The target was a DUF2948 domain-containing protein from Candidatus Paracaedibacteraceae, or possibly one domain of it.

Target sequence: MDTHKLKPLKLIAKDLEDLQILAAHLQDAILPFMSMQYDAETKTFRALANRFCWEHVEMEFEGDPLYHRVHSGLEIHNVDKVLHKGFDLTNEAQDYNLLTLHGEIEGAIHLVFSGGSEIRVETDDIHLHLGDVQHPWPTRHKPKHIHEHLEDLKDVS

The site was mostly β-strand, with a short helical stretch at target F33 to S35 and a few adjoining loops. The starting design was a 90-residue minibinder.

Starting sequence: MEKWREFKNSKASTLMVTLYFLLLVAQQSDDEEEIKEAVRRAAKKFEDDAPVAQVIERYLSGEISLDELIERLEREAERLERKYGLNFRR

Computed backbone of the complex, before any changes:
């Protein structure tokens, strides 16, 4: 495993602007339903993600692009309630692709997955942590959504 | 229209998430008291998982080092991944 040179990602989000940055690092992350947990005693929602390392997308090995993925932990604090829809609970190990993560003025953070699945995290005080759990591994596959990211900015209709 | 439902943990998600977040703290913290506090909190979730419970107890008693704790917890994470069909490592 060639993981020793990459600095682990460690981000904290305390407002909506921070949240947008954190969400960009989770673009095209892969999460099974069983990797999600809500602890009501600590008001903490946690998720484990297979994250594409967008922060290292420009890296090269021997003159060719080399991409990386890593396992990351997402922790959302100050959570009063967690709701979900669209998940197949008969297969908790099924993978879901995260399309976007965004906040709402009325005190929620939404995680929106491909296929229409969604998590709604109710909080009125934004406080999230994203941290890499293990070392990255190499891949030659780059997610194709960079055009869609630019189109998302243009397609604010 | 799909209806919103209240989120409920499964036993599998509780064990896996707790274990991986414990690994996160153990691998990234420079404060061994923070690590011990995280281990004590995790212990409550693993009362019914003898392999993990034993590793935790041995670490808290000083029988095994932090490096050995990490190594053993990584093996337990692999075991639980196989048990629950989670391909988290790829």
């Amino acid at each position: 495993m060639d993981t020793h040179k990459l600095k682990p990602l460690k981000l904290i989000a305390k407002d909506l602007e921070d949240l947008q940055i954190l969400a960009a690092h989770l673009q095209d992350a892969i999460l099974p339903f069983m990797s999600m947990q809500y602890d009501a005693e600590t008001k903490t929602f946690r998720a484990l993600a297979n994250r594409f390392c967008w922060e290292h997308v420009e890296m090269e090995f021997e003159g060719d692009p080399l991409y990386h993925r890593v396992h990351s932990g997402l922790e959302i604090h100050n959570v009063d309630k967690v709701l979900h829809k669209g998940f197949d609970l008969t297969n908790e190990a099924q993978d879901y692709n995260l399309l976007t993560l965004h906040g709402e003025i009325e005190g929620a953070i939404h995680l929106v997955f491909s296929g229409g699945s969604e998590i709604r995290v109710e909080t009125d005080d934004i406080h999230l942590h994203l941290g890499d759990v293990q070392h990255p591994w190499p891949t030659r596959h780059k997610p194709k959504h960079i055009h869609e990211h630019l189109e998302d900015l243009k397609d604010v209709s | 229209m799909e209806k919103w439902r209240e989120f409920k943990n499964s036993k599998a998600s509780t064990l896996m998430v707790t274990l991986y977040f414990l690994l996160l703290v153990a691998q990234q913290s420079d404060d061994e008291e923070e690590i011990k506090e995280a281990v004590r909190r995790a212990a409550k979730k693993f009362e019914d998982d003898a392999p993990v419970a034993q590793v935790i107890e041995r670490y808290l008693s000083g029988e095994i080092s932090l490096d050995e704790l990490i190594e053993r917890l990584e093996r337990e994470a692999e075991r639980l991944e196989r048990k629950y069909g989670l391909n988290f490592r790829r």

Its N-terminal loop ran along target V82 to K85, its first helix lay across target R46 and L48, and its C-terminal tail reached target H71. The structures and effects on binding were all computed, and nothing was measured.

The first mutant was F7L/L86P. Binder F7 sat among target F33, M36, F45, V82 and I119, and binder L86, in the tail, rested on target P32 and M34. The pair performed on a par with the starting design in silico and was not kept. Leucine held the backbone hydrogen bond to target V82 and most of the pocket, though not I119, while proline made no lasting contact. Either both mutations were tolerated or their effects cancelled.

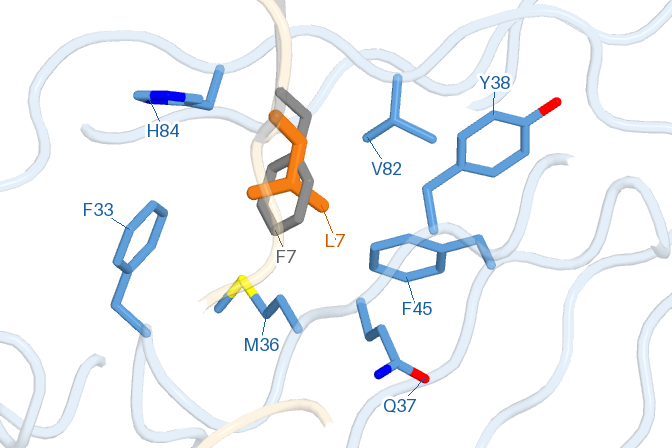
F7L beside target F33, M36, F45 and V82, with the old side chain gray, the new one orange and target residues blue. The close-ups each come from a single predicted structure, whose polar contacts are dashed; the discussion ignores those that don't recur across predictions.

In R5K/F88S, binder R5 had paired backbones with target H84, and binder F88 had leaned on target L48 and H71. This mutant outperformed the starting design in silico and became the current lead. Lysine behaved just as arginine had. Serine gave up L48 but hydrogen-bonded to H71 through both side chain and backbone, adding a backbone bond to target N50, and binder R89 moved from H71 to target W137. A small polar residue probably fitted this spot better than a ring, although the two mutations were not separated.

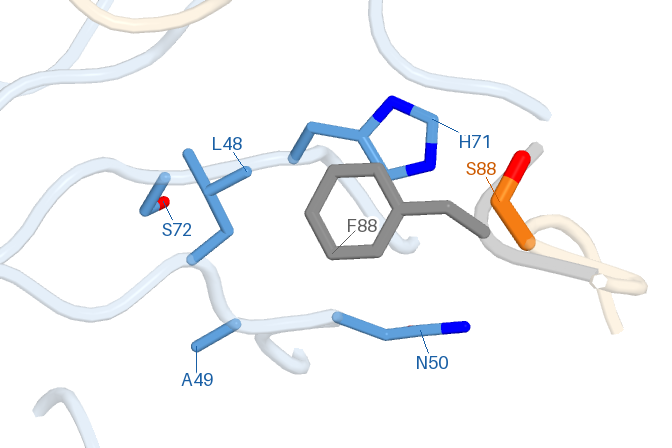
F88S with target L48, N50 and H71.

E2F/F21I changed binder E2, which grazed target K85 and G86, and binder F21, which spread over target R46 to L48 and G73 to E75. It underperformed the current lead in silico by a wide margin. The new F2 packed on target K85, G86 and G116, but I21 only brushed R46 and E75. A glycine leaves room on a sheet for a flat ring, and the shorter, branched isoleucine probably could not cover the space over G73.

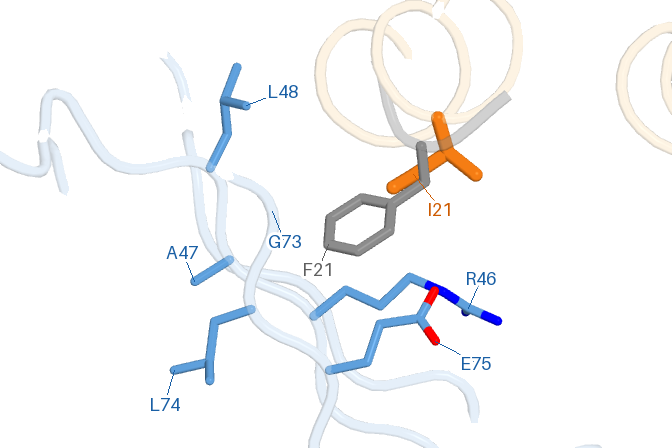
F21I with target R46, L48, G73 and E75.

Next came F7L/A12G, involving the phenylalanine in the target's F33/F45/V82 pocket and a first-helix alanine that just reached target M34. In silico it outperformed the current lead and replaced it, carrying R5K/F88S along. Leucine kept target F33, Q37, F45, V82 and H84 while releasing M36, Y38 and I119, and glycine still skimmed M34. Elsewhere, binder E6 gained target K81 and binder Y20 gained target H71. The smaller residues may have let the binder settle differently, but F7L had brought no gain in its earlier pairing, so it could not be credited alone.

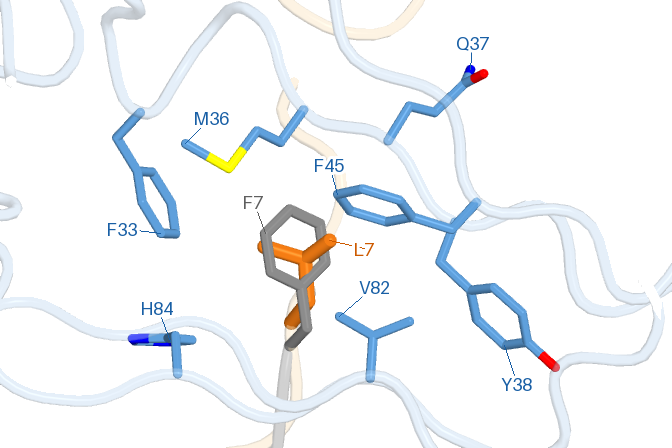
F7L with target F33, Q37, F45, V82 and H84.

K5E/M16I altered binder K5, paired with target H84, and binder M16, a helix residue with no regular partner. The result was level with the current lead in silico, so the lead stayed. Glutamate preserved the backbone bond and packing at H84, and isoleucine made only glancing contact with target M34 and L48. Position 5 seemed to work through its main chain, which would explain why reversing its charge mattered little.

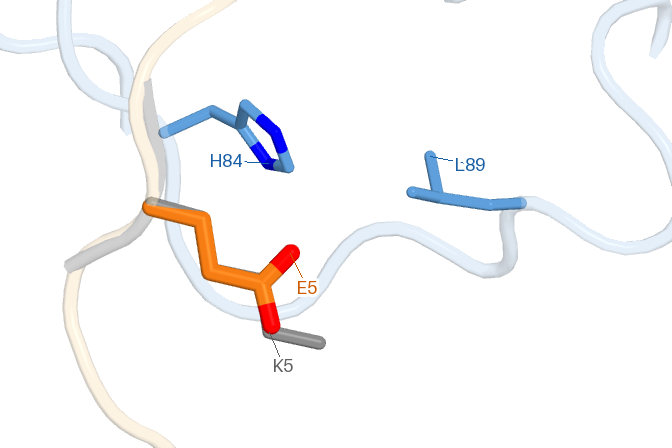
K5E with target H84 and L89.

M1S/K5E combined the same mutation opposite target H84 with one at binder M1, which had no stable contact. This too matched the current lead in silico and was set aside. Serine lightly touched target K85 and G86, and E5 again held H84, supporting the idea that charge there was unimportant.

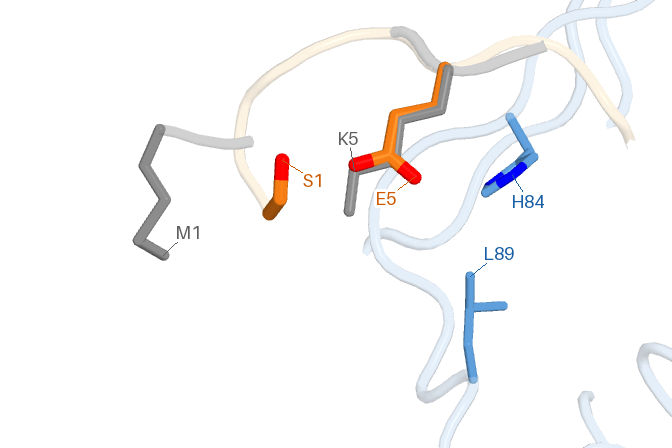
M1S/K5E with target H84 and L89.

In Q28G/S88A, binder Q28 had hydrogen-bonded to the backbone of target D132, and binder S88 to target N50 and H71. The mutant badly underperformed the current lead in silico. Glycine merely grazed target K10, and alanine touched H71 without any of serine's hydrogen bonds. Binder S10 also lost target E92. Removing polar anchors at separate places probably did the damage, and glycine may have weakened the helix too.

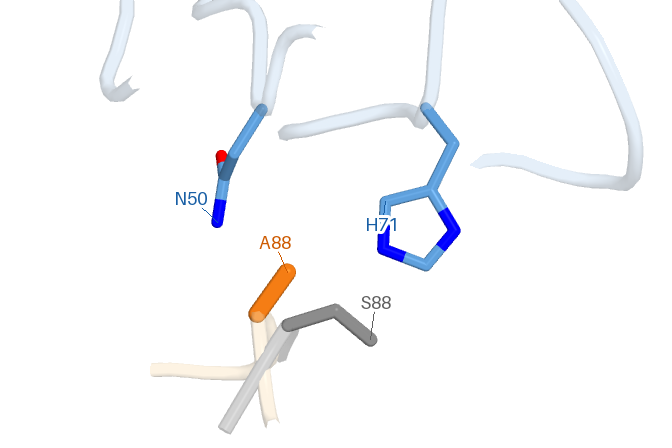
S88A with target N50 and H71.

E6D/R89G replaced binder E6, lying on target K81 and L83, and binder R89, lying on target W137. It underperformed the current lead in silico. The shorter aspartate only skimmed the strand, glycine found no steady partner, and binder R90 left target D95. Lost reach at position 6 or a floppier tail could each have accounted for this.

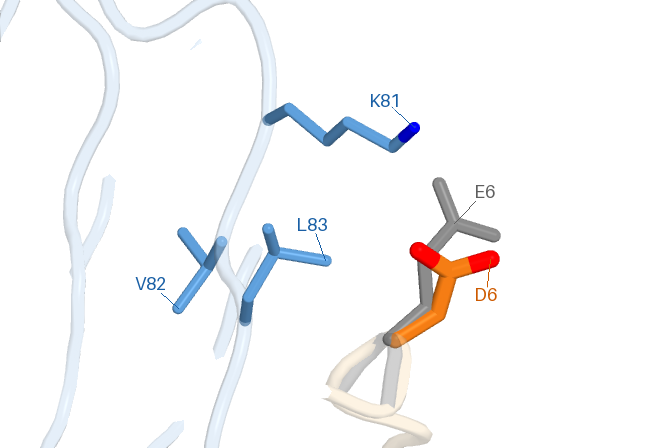
E6D with target K81, V82 and L83.

W4Y/L7F changed both large hydrophobic residues of the N-terminal loop. Binder W4 covered target L83 to K85, H110 and E118 to R120, while binder L7 occupied the F33/F45/V82 pocket. In silico, the pair underperformed the current lead heavily. Tyrosine hydrogen-bonded to target H110 and E118 but lost I119. Phenylalanine reached target M36, L83 and I119 at the expense of Q37 and H84, and binder E6 lost target K81. The loop may have been reseated unfavorably, though phenylalanine had been acceptable in earlier designs.

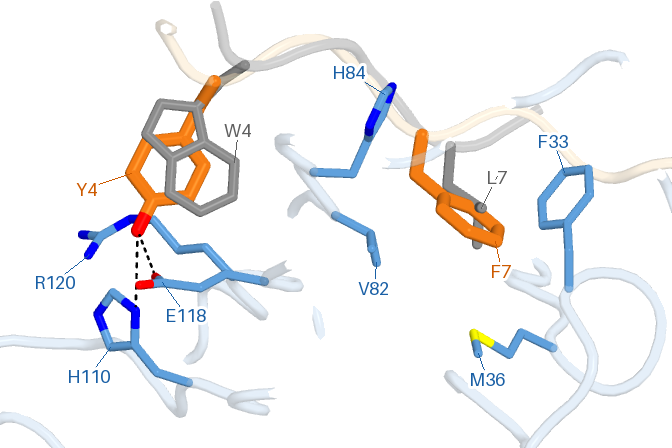
W4Y/L7F with target F33, M36, V82, H110 and E118.

K5R/Y20R restored the original residue opposite target H84 and replaced binder Y20, which packed on target L48, H71 and V133. This combination underperformed the current lead in silico. R5 made the usual contacts, whereas R20 kept L48 but traded H71 and V133 for target Q134, and binder S88 lost part of its hydrogen bonding. Given the tolerance at position 5, the likelier cause was losing a ring that covered a largely nonpolar patch beside the tail.

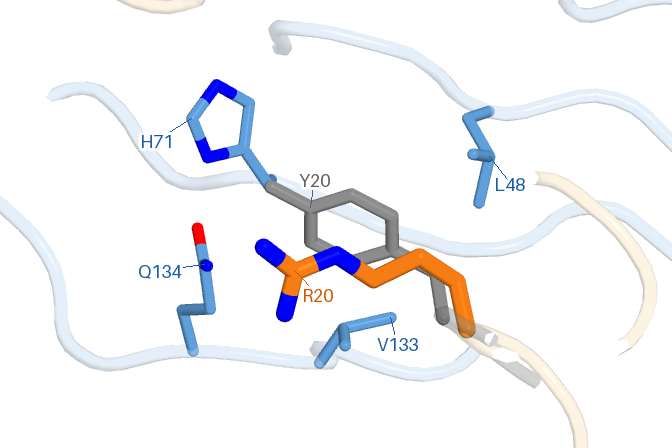
Y20R with target L48, H71, V133 and Q134.

W4Y/L24I paired the tryptophan between target L83 and R120 with binder L24, which rested on target G131 and V133. It performed about as well as the current lead in silico and was not adopted. Tyrosine retained target L83 to K85 and R120 and hydrogen-bonded to E118, while isoleucine kept only V133. Tyrosine could evidently serve at position 4, suggesting that the W4Y/L7F loss came from L7F or from that particular combination.

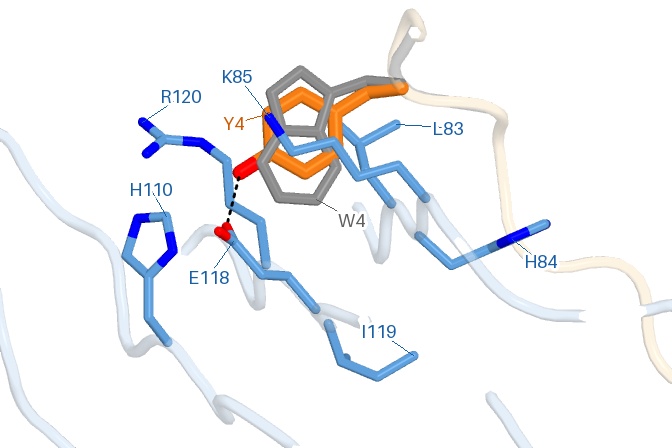
W4Y with target L83, K85, E118 and R120.

L24R/S88E put charges in place of the leucine on target G131 and V133 and the serine bonded to target N50 and H71. It underperformed the current lead sharply in silico. Arginine kept the leucine's partners, formed a salt bridge with target E75 and bonded to the backbone of target G73. Glutamate, however, made only faint contact with N50 and H71. Any benefit from the salt bridge was probably outweighed by losing the serine's bonds or by the cost of partly burying charge.

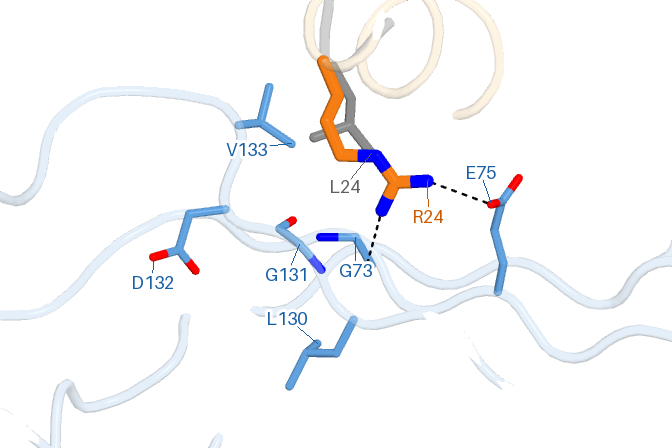
L24R with target G73, E75, G131 and V133.

In S13L/R89L, binder S13 had touched target M34 and binder R89 had lain against target W137. The mutant underperformed the current lead in silico, and by a lot. L13 stayed on M34, but L89 moved to target P32, L48 and H71, taking over the backbone bond to H71 from binder S88. Binder S10 lost target E92 as well. The added hydrophobic residues seemed to have pulled the binder into a less favorable arrangement.

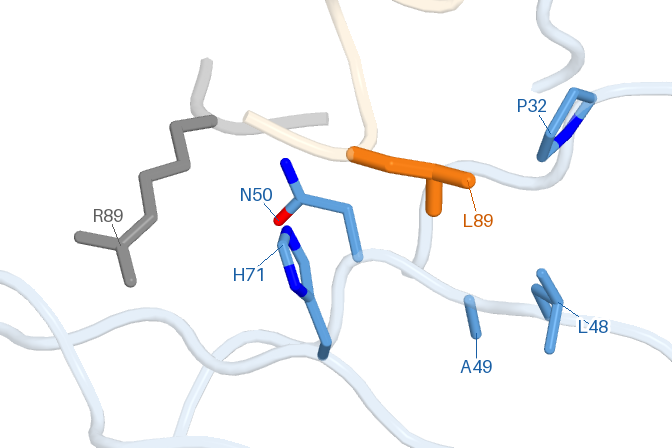
R89L with target P32, L48, N50 and H71, the old binder laid onto the new pose.

V17Y/E74K involved binder V17, tucked against target S35, Q37 and R46, and binder E74, which touched target Q134 from the fourth helix. A large loss followed, with the mutant underperforming the current lead in silico. Tyrosine exchanged R46 for target L48, and lysine had no consistent contact. Binder Y20 lost target H71, and binder F21 lost target R46 and G73. The bulky ring probably levered the first helix away from the sheet, though the charge reversal may have contributed.

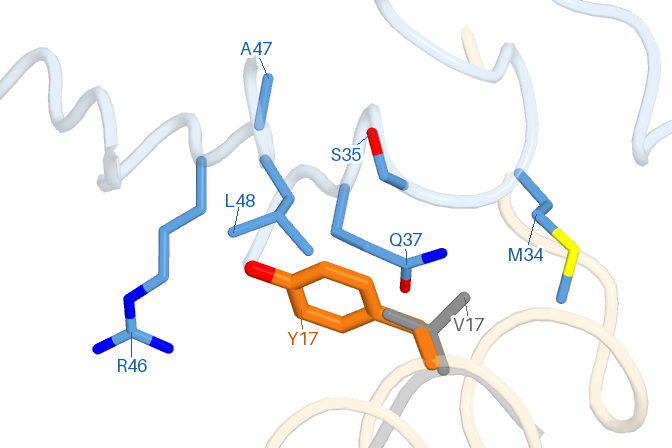
V17Y with target S35, Q37, R46 and L48, the old binder laid onto the new pose.

E6R/R89G returned to the glutamate on target K81 and L83 and the arginine on target W137. It underperformed the current lead in silico. R6 kept both partners but brought its positive charge near K81, while G89 made a backbone hydrogen bond to W137. Repulsion was a plausible cause, but both mutants carrying R89G lost ground, so the missing arginine could equally have been responsible.

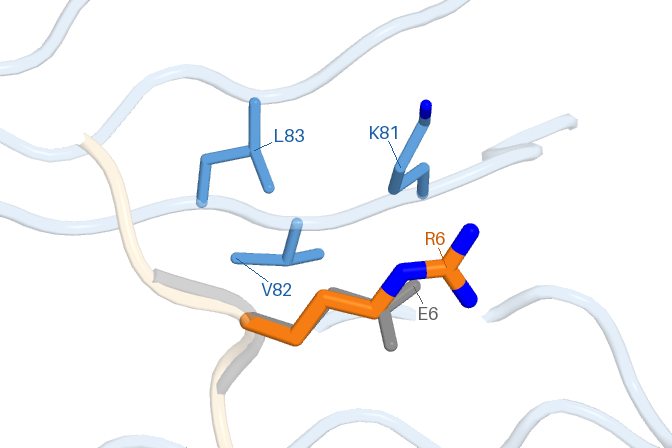
E6R with target K81, V82 and L83.

The best design overall was R5K/F7L/A12G/F88S, which far outperformed the starting design in silico and had a confidently predicted interface.

Final sequence: MEKWKELKNSKGSTLMVTLYFLLLVAQQSDDEEEIKEAVRRAAKKFEDDAPVAQVIERYLSGEISLDELIERLEREAERLERKYGLNSRR

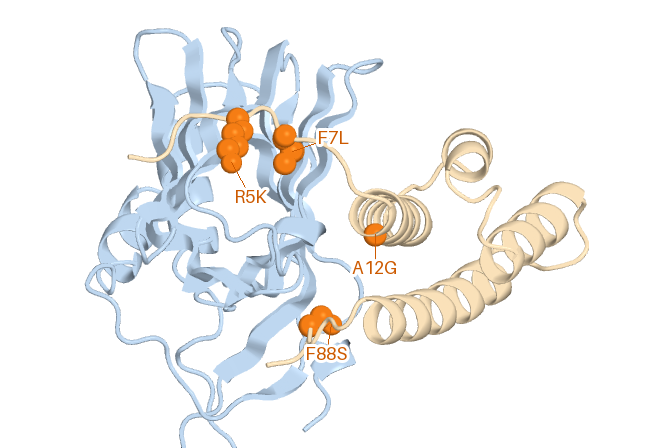
The whole final complex, with the target pale blue, the binder pale orange and side chains differing from the start as orange spheres.

The predictions favored a binder anchored in three regions, though paired mutations left each preference an inference. In the N-terminal loop, they favored an aromatic at binder position 4, leucine at 7 in the target's F33/F45/V82 pocket, and perhaps glutamate at 6 beside target K81. Backbone bonds to target V82 and H84 persisted, and position 5 accepted either charge.

Along the binder's first helix, the preferred pattern was small residues at 12 and 13, compact valine at 17, rings at 20 and 21 over target L48, H71 and G73, an aliphatic residue at 24, and glutamine at 28 reaching the backbone of target D132. In the tail, it was serine at 88 bonding to target N50 and H71, with arginine at 89 on target W137. The changes to avoid were added bulk at 13 or 17, removal of the helix's rings, and new contacts gained at the expense of the tail's hydrogen bonds.